# Antibody Fv replacements against an Enterobacteriaceae phage protein

The target was a phage protein from Enterobacteriaceae: MADKLIRVNEKVSVMASTVASVYIASGYCFVTTIDGEHHELSFMGDCYRTKESFEKAVNAALTGVSSCGQW

The starting Fv, numbered sequentially along each chain, was: VH: EVQLVESGGGLVQPGGSLRLSCAASGFTLSDFSIHWVRQAPGKGLEWVARIVVAPGIARYADSVKGRFTISADTSKNTAYLQMNSLRAEDTAVYYCAKDSDEGPRNIMDVWGQGTLVTVSS VL: DIQMTQSPSSLSASVGDRVTITCRASQDLTDGDKKYLAWYQQKPGKAPKLLIYWASNLQSGVPSRFSGSGSGTDFTLTISSLQPEDFATYYCQQSFSQDPTFGQGTKVEIK

Modelled complex:
């Protein structure tokens, strides 16, 4: 199974296999990792679109297919 | 009625510290995000910090990063701004504000009346 | 950071006048069908008050003489018939990025 770094924000990238959840709180999007850390997902505009794009990027990284435009 | 009331402002010397409070009533703080926005005398609005209260995760403007800490105590329905290493350019009225009810983040629909911080030798 | 530039910096107007304030962003504020721009009113000694969000949505309790329009990088606040209580400073604010930024303000004064 392929595994790749996925950018979460300007300071944090995570291995795709370490992503435990992606969630929205109060209109902001967050990524948790299997170590229990929470990171705020970088976004412009729509929080729900940002969450969807991140999910696709993780799934693509785990299958070895590159995603576009991850921040 | 939804209200925010700031307190803790005052006169402090450069290098000093102050803690501002933002007491919320009429809504549950943990359902929302709280911002601090400041306004220097005769100047415009400058965003300072925001906490997403439920996860307790904060974001800061570059001008205050490393010196200011935003936090919340949900048991007291109150947010805080701890300001350390204060400088003259931090002199301002500090407002706390609530993110909008209707899902748009970074839209501040309820504001407190502000508390004045003066940093002067 | 997204820079917000308002025009004019100040204006003088009479009660009953139509007033237009513009706001320019350093990048496009559109995602999908939403435009991430808000307008606030501030009277001297008072906190800002939200008028408009998502460029054109009127906040509850705000008089219908206030309207917002625009797209991309260029946005406008219009007061259709200025009232005595509308003399204030107006700020635009982008809500597009995680770091909200305000325009420098437009002061509307009585002529």
């Amino acid at each position: 199974m392929a595994d790749k770094l996925i950018r979460v924000n300007e300071k944090v990238s995570v291995m795709a296999s370490t992503v435990a959840s992606v969630y929205i709180a109060s209109g902001y999007c967050f990524v948790t990792t299997i170590d229990g850390e929470h990171h705020e997902l970088s976004f412009m505009g729509d929080c729900y679109r940002t969450k969807e794009s991140f999910e696709k990027a993780v799934n693509a990284a785990l299958t070895g297919v590159s995603s576009c435009g991850q921040w | 009625e939804v209200q925010l009331v700031e307190s803790g402002g005052g006169l402090v010397q450069p290098g000093g510290s102050l803690r501002l409070s933002c007491a919320a009533s009429g809504f549950t703080l943990s359902d929302f995000s709280i911002h601090w926005v400041r306004q220097a005398p005769g100047k415009g609005l400058e965003w300072v910090a925001r906490i997403v209260v439920a996860p307790g995760i904060a974001r800061y403007a570059d001008s205050v990063k490393g010196r200011f800490t935003i936090s919340a105590d949900t048991s007291k329905n109150t947010a805080y701004l701890q300001m350390n290493s204060l400088r003259a350019e931090d002199t301002a009225v500090y407002y706390c504000a609530k993110d909008s009810d209707e899902g748009p983040r970074n839209i501040m629909d309820v504001w407190g009346q502000g508390t004045l911080v003066t940093v002067s030798s | 950071d997204i820079q917000m530039t308002q025009s004019p910096s100040s204006l003088s107007a009479s009660v009953g006048d139509r007033v237009t304030i513009t706001c320019r962003a350093s990048q496009d504020l559109t995602d999908g069908d939403k435009k991430y721009l808000a307008w606030y009113q501030q009277k001297p000694g008072k906190a800002p008050k939200l008028l408009i969000y998502w460029a054109s949505n009127l906040q509850s309790g705000v008089p219908s003489r206030f309207s917002g329009s625009g797209s991309g990088t260029d946005f406008t606040l219009t007061i259709s018939s200025l009232q005595p209580e509308d003399f204030a400073t107006y700020y635009c604010q982008q809500s597009f990025s995680q770091d909200p930024t305000f325009g420098q303000g437009t002061k509307v004064e009585i002529k």

All structures and outcomes here were computed, not measured, with each sequence change judged from a predicted interface.

## CDR-H1, CDR-H2 and CDR-L1

The first mutant changed heavy-chain isoleucine 57 to valine in CDR-H2, and it came out about level with the starting design in the prediction. Ile57 had rested against the target's Phe30 and His38, while the shorter valine reached only Phe30. The histidine contact therefore seemed dispensable. The starting design remained the running best.

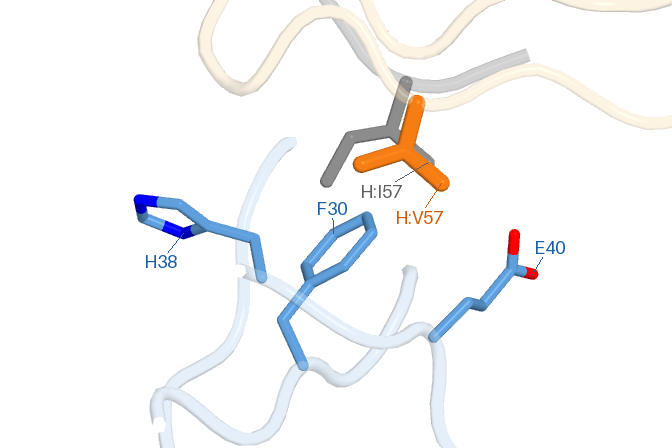
Heavy-chain isoleucine 57 to valine, with the old side chain in gray, the new one in orange and the target's Phe30, His38 and Glu40 in blue. Dashes in these pictures mark polar contacts in a single prediction; only those that persist from model to model count as bonds in the text.

Changing heavy-chain serine 33 to phenylalanine in CDR-H1 was expected to reduce affinity sharply. The serine had only grazed the target's Ser26 and Tyr28, and the ring pressed against both. However, heavy-chain Val52 lost touch with the target's Ala25 and Tyr28, and heavy-chain Asp99 lost its hydrogen bond to Tyr28. The added bulk probably disturbed the neighbors' fit.

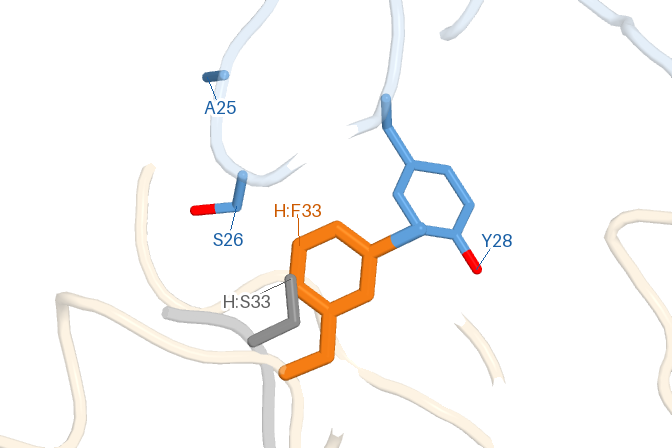
Heavy-chain serine 33 to phenylalanine, beside the target's Ala25, Ser26 and Tyr28.

The next mutant paired heavy-chain serine 33 to threonine with light-chain tyrosine 36 to tryptophan in CDR-L1. Predicted affinity hardly moved. Thr33 settled against the target's Tyr28. Light-chain Tyr36 had covered the target's Gly45 and hydrogen-bonded to the Asp46 backbone, whereas tryptophan lay across both residues without that bond. The pair was tolerated, though a gain at one site could have hidden a loss at the other.

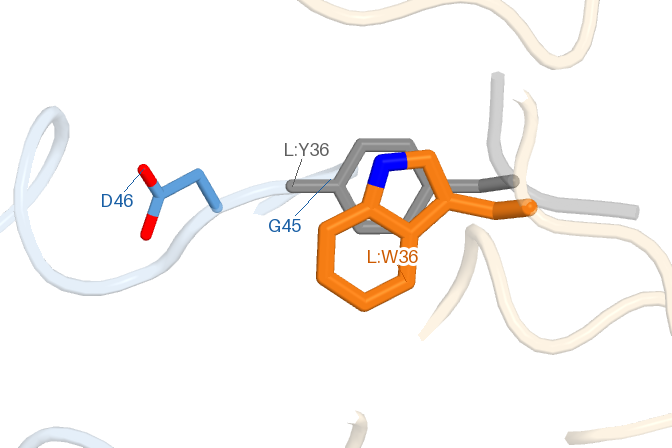
Light-chain tyrosine 36 to tryptophan, with the target's Gly45 and Asp46.

With light-chain tyrosine 36 to leucine alone, the Fv was less likely to bind, by the model. Leucine only brushed the target's Gly45 and could not hydrogen-bond to Asp46, and heavy-chain Asn106 also lost its packing against the target's Tyr28. Glycine leaves the backbone exposed, and a flat ring probably covered that surface better than a short, branched side chain.

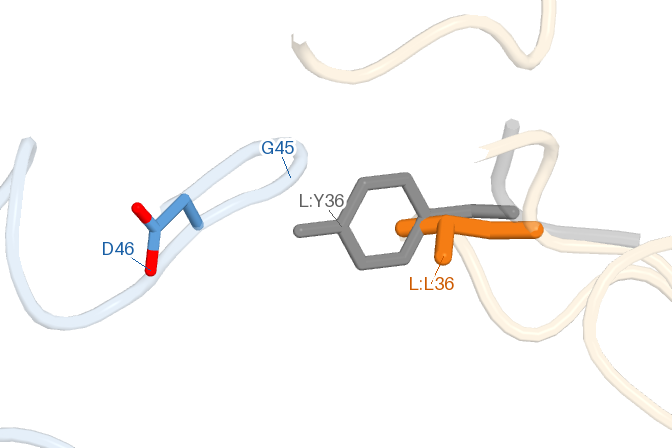
Light-chain tyrosine 36 to leucine, near the target's Gly45 and Asp46.

Heavy-chain valine 52 to lysine, in CDR-H2, left expected affinity about the same. Valine had touched the target's Ala25, Tyr28 and Phe30. Lysine kept Ala25 and Phe30 but traded Tyr28 for Ser26, while heavy-chain Pro55 picked up the target's His38. Lysine's hydrocarbon stem may have stood in for valine on this nonpolar patch.

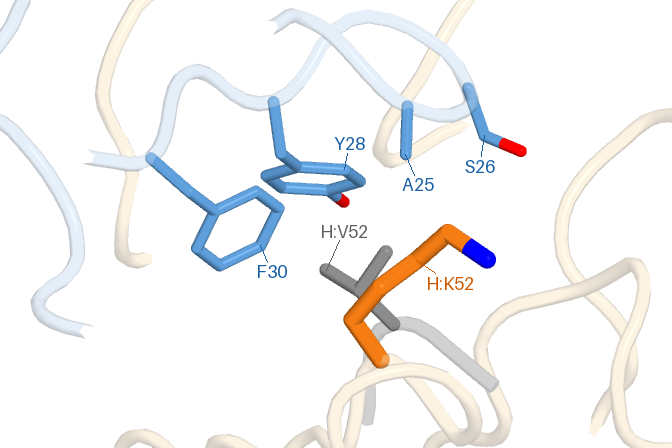
Heavy-chain valine 52 to lysine, among the target's Ala25, Ser26, Tyr28 and Phe30.

Heavy-chain serine 33 to asparagine came out neither ahead nor behind in the prediction. Where serine had made only glancing contact, the amide hydrogen-bonded to the target's Ser26 backbone and leaned on Tyr28. Heavy-chain Asp31 meanwhile lost its own backbone hydrogen bond to Ser26, so the exchange may simply have canceled out. The running best was still the starting design.

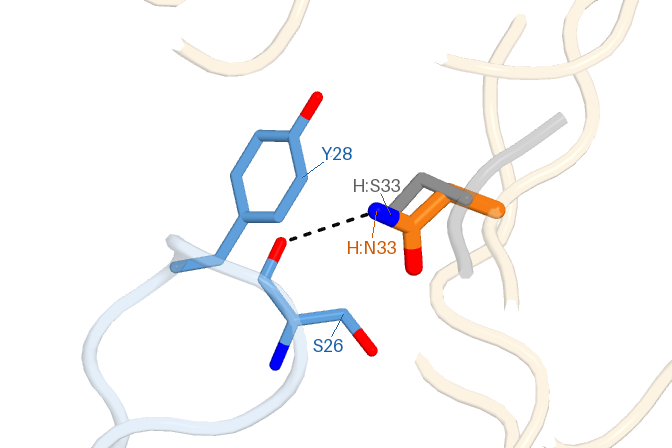
Heavy-chain serine 33 to asparagine, next to the target's Ser26 and Tyr28.

## Around the target's Tyr28, Phe30 and Met44

Light-chain glycine 32 to valine in CDR-L1, combined with light-chain phenylalanine 96 to valine in CDR-L3, made little difference to predicted affinity. Position 32 stayed at the fringe of the target's Arg49. Phe96 had lain against the target's Met44 and Gly45, with a backbone-to-backbone hydrogen bond to Gly45. Val96 gave up the packing on Gly45 but kept that bond and the Met44 contact, which was apparently enough in this pairing.

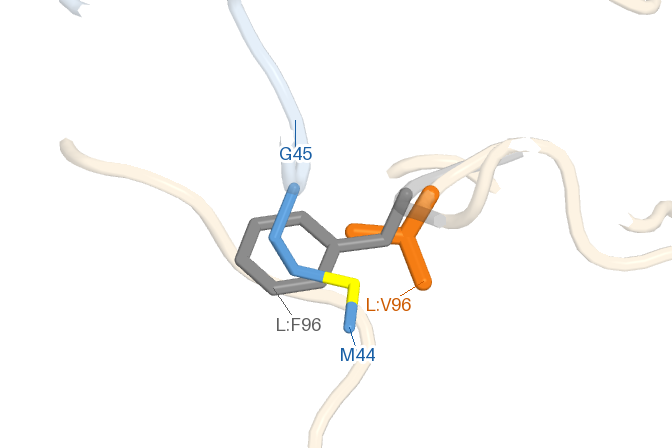
Light-chain phenylalanine 96 to valine, with the target's Met44 and Gly45.

A mutant carrying heavy-chain serine 33 to leucine fell behind the running best in the prediction. Leucine made fuller contact than serine with the target's Ser26 and Tyr28, but heavy-chain Asn106 lost its backbone hydrogen bond to Tyr28. Since the similarly sized asparagine had been tolerated, the site seemed to object to greasy bulk more than to size alone.

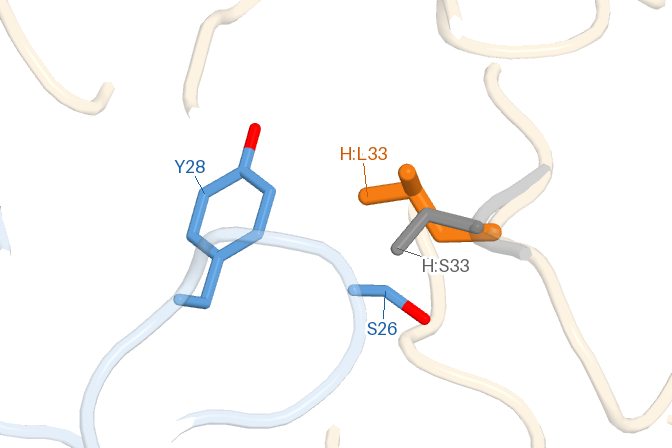
Heavy-chain serine 33 to leucine, beside the target's Ser26 and Tyr28.

In CDR-H3, heavy-chain asparagine 106 to tyrosine was expected to reduce affinity. Asn106 had held the target's Tyr28 through packing and through backbone and side-chain hydrogen bonds. Tyrosine kept the packing but bonded to the target's Glu40 instead. Light-chain Gln98 lost its hydrogen bond to Glu40, and light-chain Asp31 and Phe96 lost theirs to the target's Asp46 and Gly45 backbone. New contacts, including a bond from light-chain Tyr36 to the Gly45 backbone, apparently did not compensate.

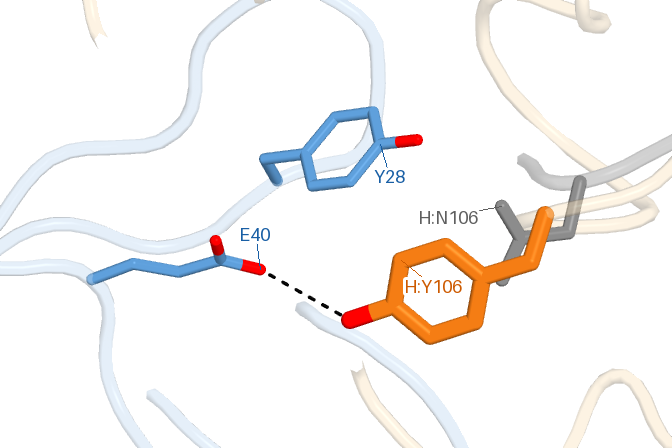
Heavy-chain asparagine 106 to tyrosine, with the target's Tyr28 and Glu40.

After heavy-chain isoleucine 57 to leucine, the Fv was about as likely to bind as before, by the model. Leucine kept the contacts with the target's Phe30 and His38 and added His39. As with valine, changing the reach toward the histidines mattered little, which suggested that any of these aliphatic side chains could serve against Phe30.

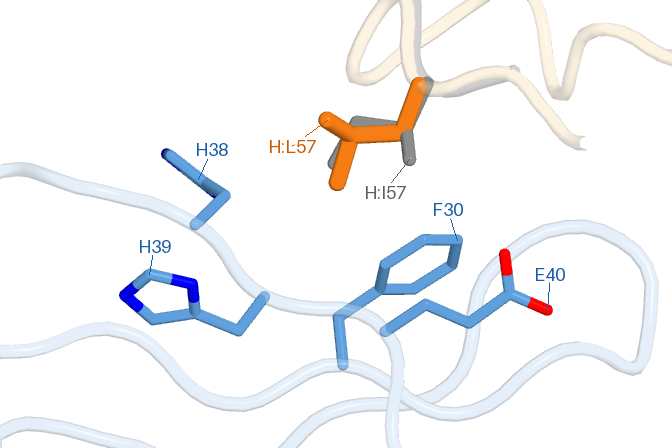
Heavy-chain isoleucine 57 to leucine, near the target's Phe30, His38, His39 and Glu40.

Light-chain phenylalanine 96 to threonine came out behind in the prediction. The backbone hydrogen bond to the target's Gly45 survived, but the packing against Met44 and Gly45 did not. Threonine is shaped much like valine, which had kept Met44, so the comparison pointed to a need for nonpolar contact with the methionine, although the valine mutant had carried a second replacement.

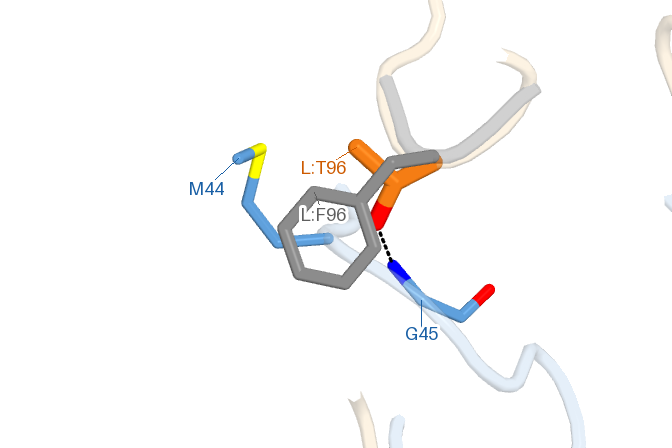
Light-chain phenylalanine 96 to threonine, by the target's Met44 and Gly45.

Replacing heavy-chain arginine 50 with tryptophan in CDR-H2 made the Fv far less likely to bind, by the model. Arg50 had lain against the target's Tyr28 and formed a salt bridge with Glu40. The mutant could not be placed on the target with confidence, so its contacts were unknown. Losing the charge and inserting a rigid ring were both plausible causes. The starting design stayed the running best.

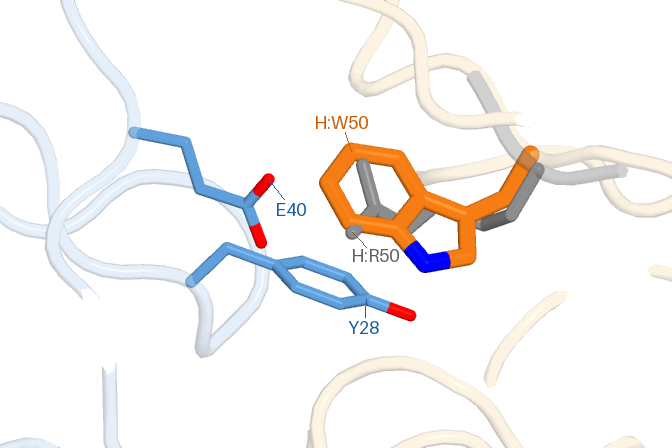
Heavy-chain arginine 50 to tryptophan, shown with the target's Tyr28 and Glu40.

## CDR-H3 and the light-chain loops

Heavy-chain arginine 105 to proline in CDR-H3, together with light-chain serine 97 to phenylalanine in CDR-L3, was expected to enhance affinity, and this mutant became the running best. Proline kept arginine's contacts with the target's Gly27, Tyr28 and Phe43 but lost its hydrogen bond to the Gly45 backbone. Phe97 touched the target's Met44, as serine had, and heavy-chain Arg59 gained contact with the target's Glu40. Proline may have stiffened the loop, and phenylalanine may have covered the methionine better, but neither replacement was tested alone.

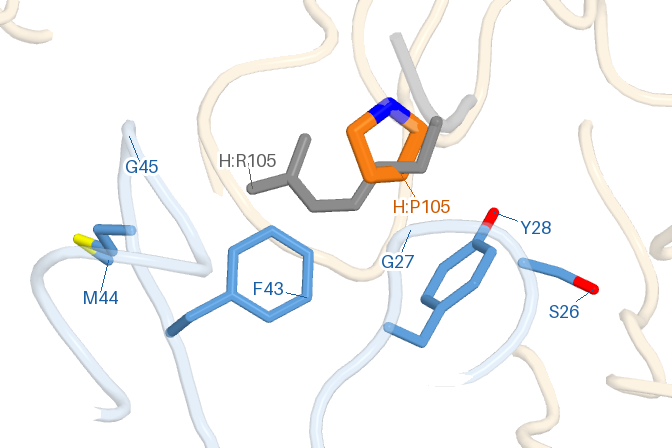
Heavy-chain arginine 105 to proline, with the target's Ser26, Gly27, Tyr28, Phe43, Met44 and Gly45.

On that background, heavy-chain aspartate 99 to asparagine in CDR-H3 came out ahead in the prediction and was carried forward. Asp99 had touched and hydrogen-bonded to the target's Tyr28, whereas Asn99 only skimmed Ser26. Heavy-chain Pro105 lost the target's Phe43 but gained a backbone hydrogen bond to Tyr28, while heavy-chain Asn106 lost its equivalent bond. The contacts did not explain the gain, though a neutral amide may have been cheaper to bury than a charge.

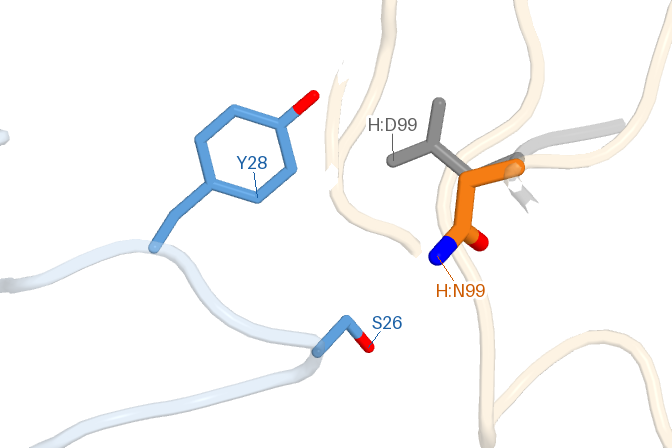
Heavy-chain aspartate 99 to asparagine, near the target's Ser26 and Tyr28.

Adding light-chain glutamine 98 to asparagine in CDR-L3 made the Fv more likely to bind, by the model, and gave a new running best. Gln98 had hydrogen-bonded to the target's Glu40 and Phe43 backbone and rested against Phe43. Asparagine kept all of this and recovered a bond to the Leu41 backbone and contact with Ser42, which glutamine had made in the starting design. The shorter amide probably fitted this stretch better in the altered interface.

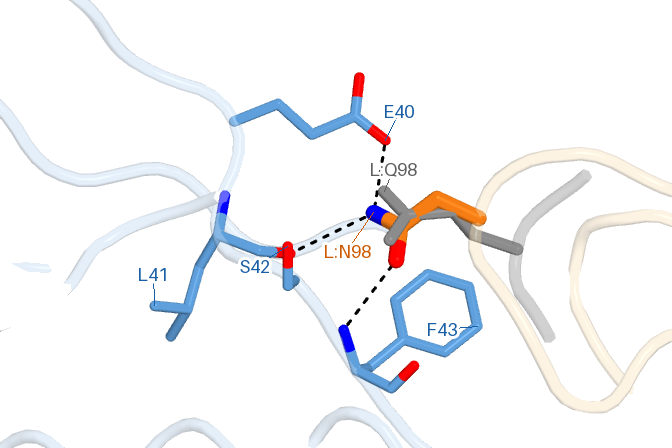
Light-chain glutamine 98 to asparagine, along the target's Glu40, Leu41, Ser42 and Phe43.

A large drop in affinity was expected from light-chain phenylalanine 96 to glutamine. Glutamine merely grazed the target's Phe43, abandoning Met44, Gly45 and the backbone hydrogen bond. Light-chain Phe97 also lost Met44, and light-chain Asp31 lost its bond to the target's Asp46 backbone, although heavy-chain Pro105 regained Phe43. As with threonine, a polar side chain seemed a poor partner for the methionine.

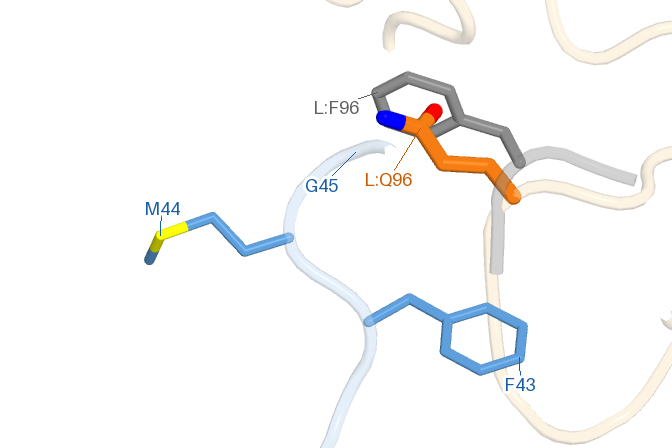
Light-chain phenylalanine 96 to glutamine, with the target's Phe43, Met44 and Gly45.

Heavy-chain proline 105 back to arginine, combined with light-chain tyrosine 36 to phenylalanine, landed far behind the running best in the prediction. Arginine regained the target's Phe43 and the bond to the Gly45 backbone, and heavy-chain His35 and Asn106 gained bonds to the target's Tyr28 as position 105 lost its own. Phe36 covered the target's Gly45 and Asp46 but lacked the hydroxyl that had bonded to the Asp46 backbone. Light-chain Asp31 came close to the like-charged Asp46, and light-chain Asn98 lost the target's Ser42. The penalty could not be assigned to either replacement alone.

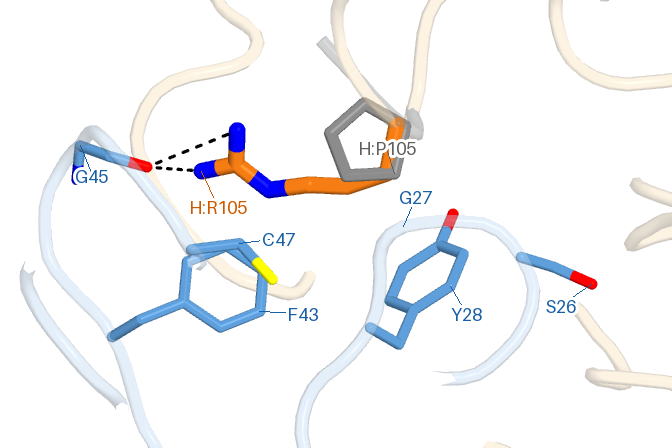
Heavy-chain proline 105 to arginine, with the target's Ser26, Gly27, Tyr28, Phe43, Gly45 and Cys47.

## The interface as a whole

The overall best carried heavy-chain Asn99 and Pro105 with light-chain Phe97 and Asn98. It came out far ahead of the starting design in the prediction, with a confidently modeled interface.

Its sequence was: VH: EVQLVESGGGLVQPGGSLRLSCAASGFTLSDFSIHWVRQAPGKGLEWVARIVVAPGIARYADSVKGRFTISADTSKNTAYLQMNSLRAEDTAVYYCAKNSDEGPPNIMDVWGQGTLVTVSS VL: DIQMTQSPSSLSASVGDRVTITCRASQDLTDGDKKYLAWYQQKPGKAPKLLIYWASNLQSGVPSRFSGSGSGTDFTLTISSLQPEDFATYYCQQSFFNDPTFGQGTKVEIK

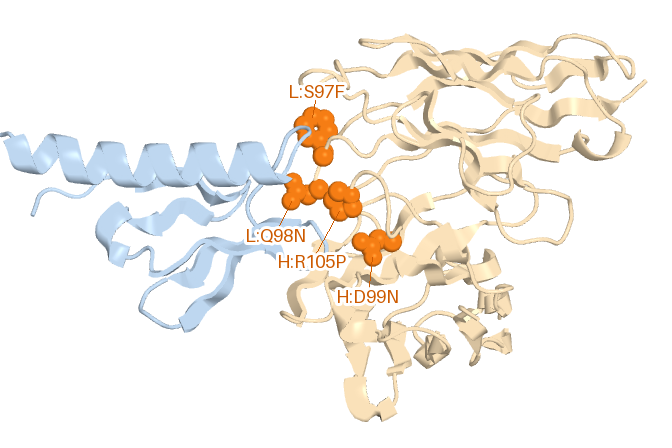
The whole final complex, with the target in pale blue, the Fv in pale orange and the side chains that differ from the start as orange spheres.

Around the target's Tyr28, the predictions favored a close, largely polar fit: a small or modest polar residue at heavy-chain 33, asparagine at heavy-chain 106, and arginine at heavy-chain 50, which also paired with the target's Glu40. Heavy-chain 99 did better as a neutral amide, which in the final model bonded to the target's Ser26 backbone. The Phe30 patch was more forgiving, accepting several aliphatic residues at heavy-chain 57 and even lysine at 52.

Along the target's Glu40 to Asp46, the predictions favored a short amide at light-chain 98 for backbone hydrogen bonds, a nonpolar side chain at light-chain 96 against Met44, and an aromatic ring at light-chain 36, with tyrosine the best supported. Heavy-chain Pro105 and light-chain Phe97 were favored as a pair.

The replacements to avoid, by the model, were greasy bulk at heavy-chain 33, large rings at heavy-chain 50 or 106, leucine at light-chain 36 and polar residues at light-chain 96. Extra contact at one position tended not to pay when it cost neighboring residues their hydrogen bonds.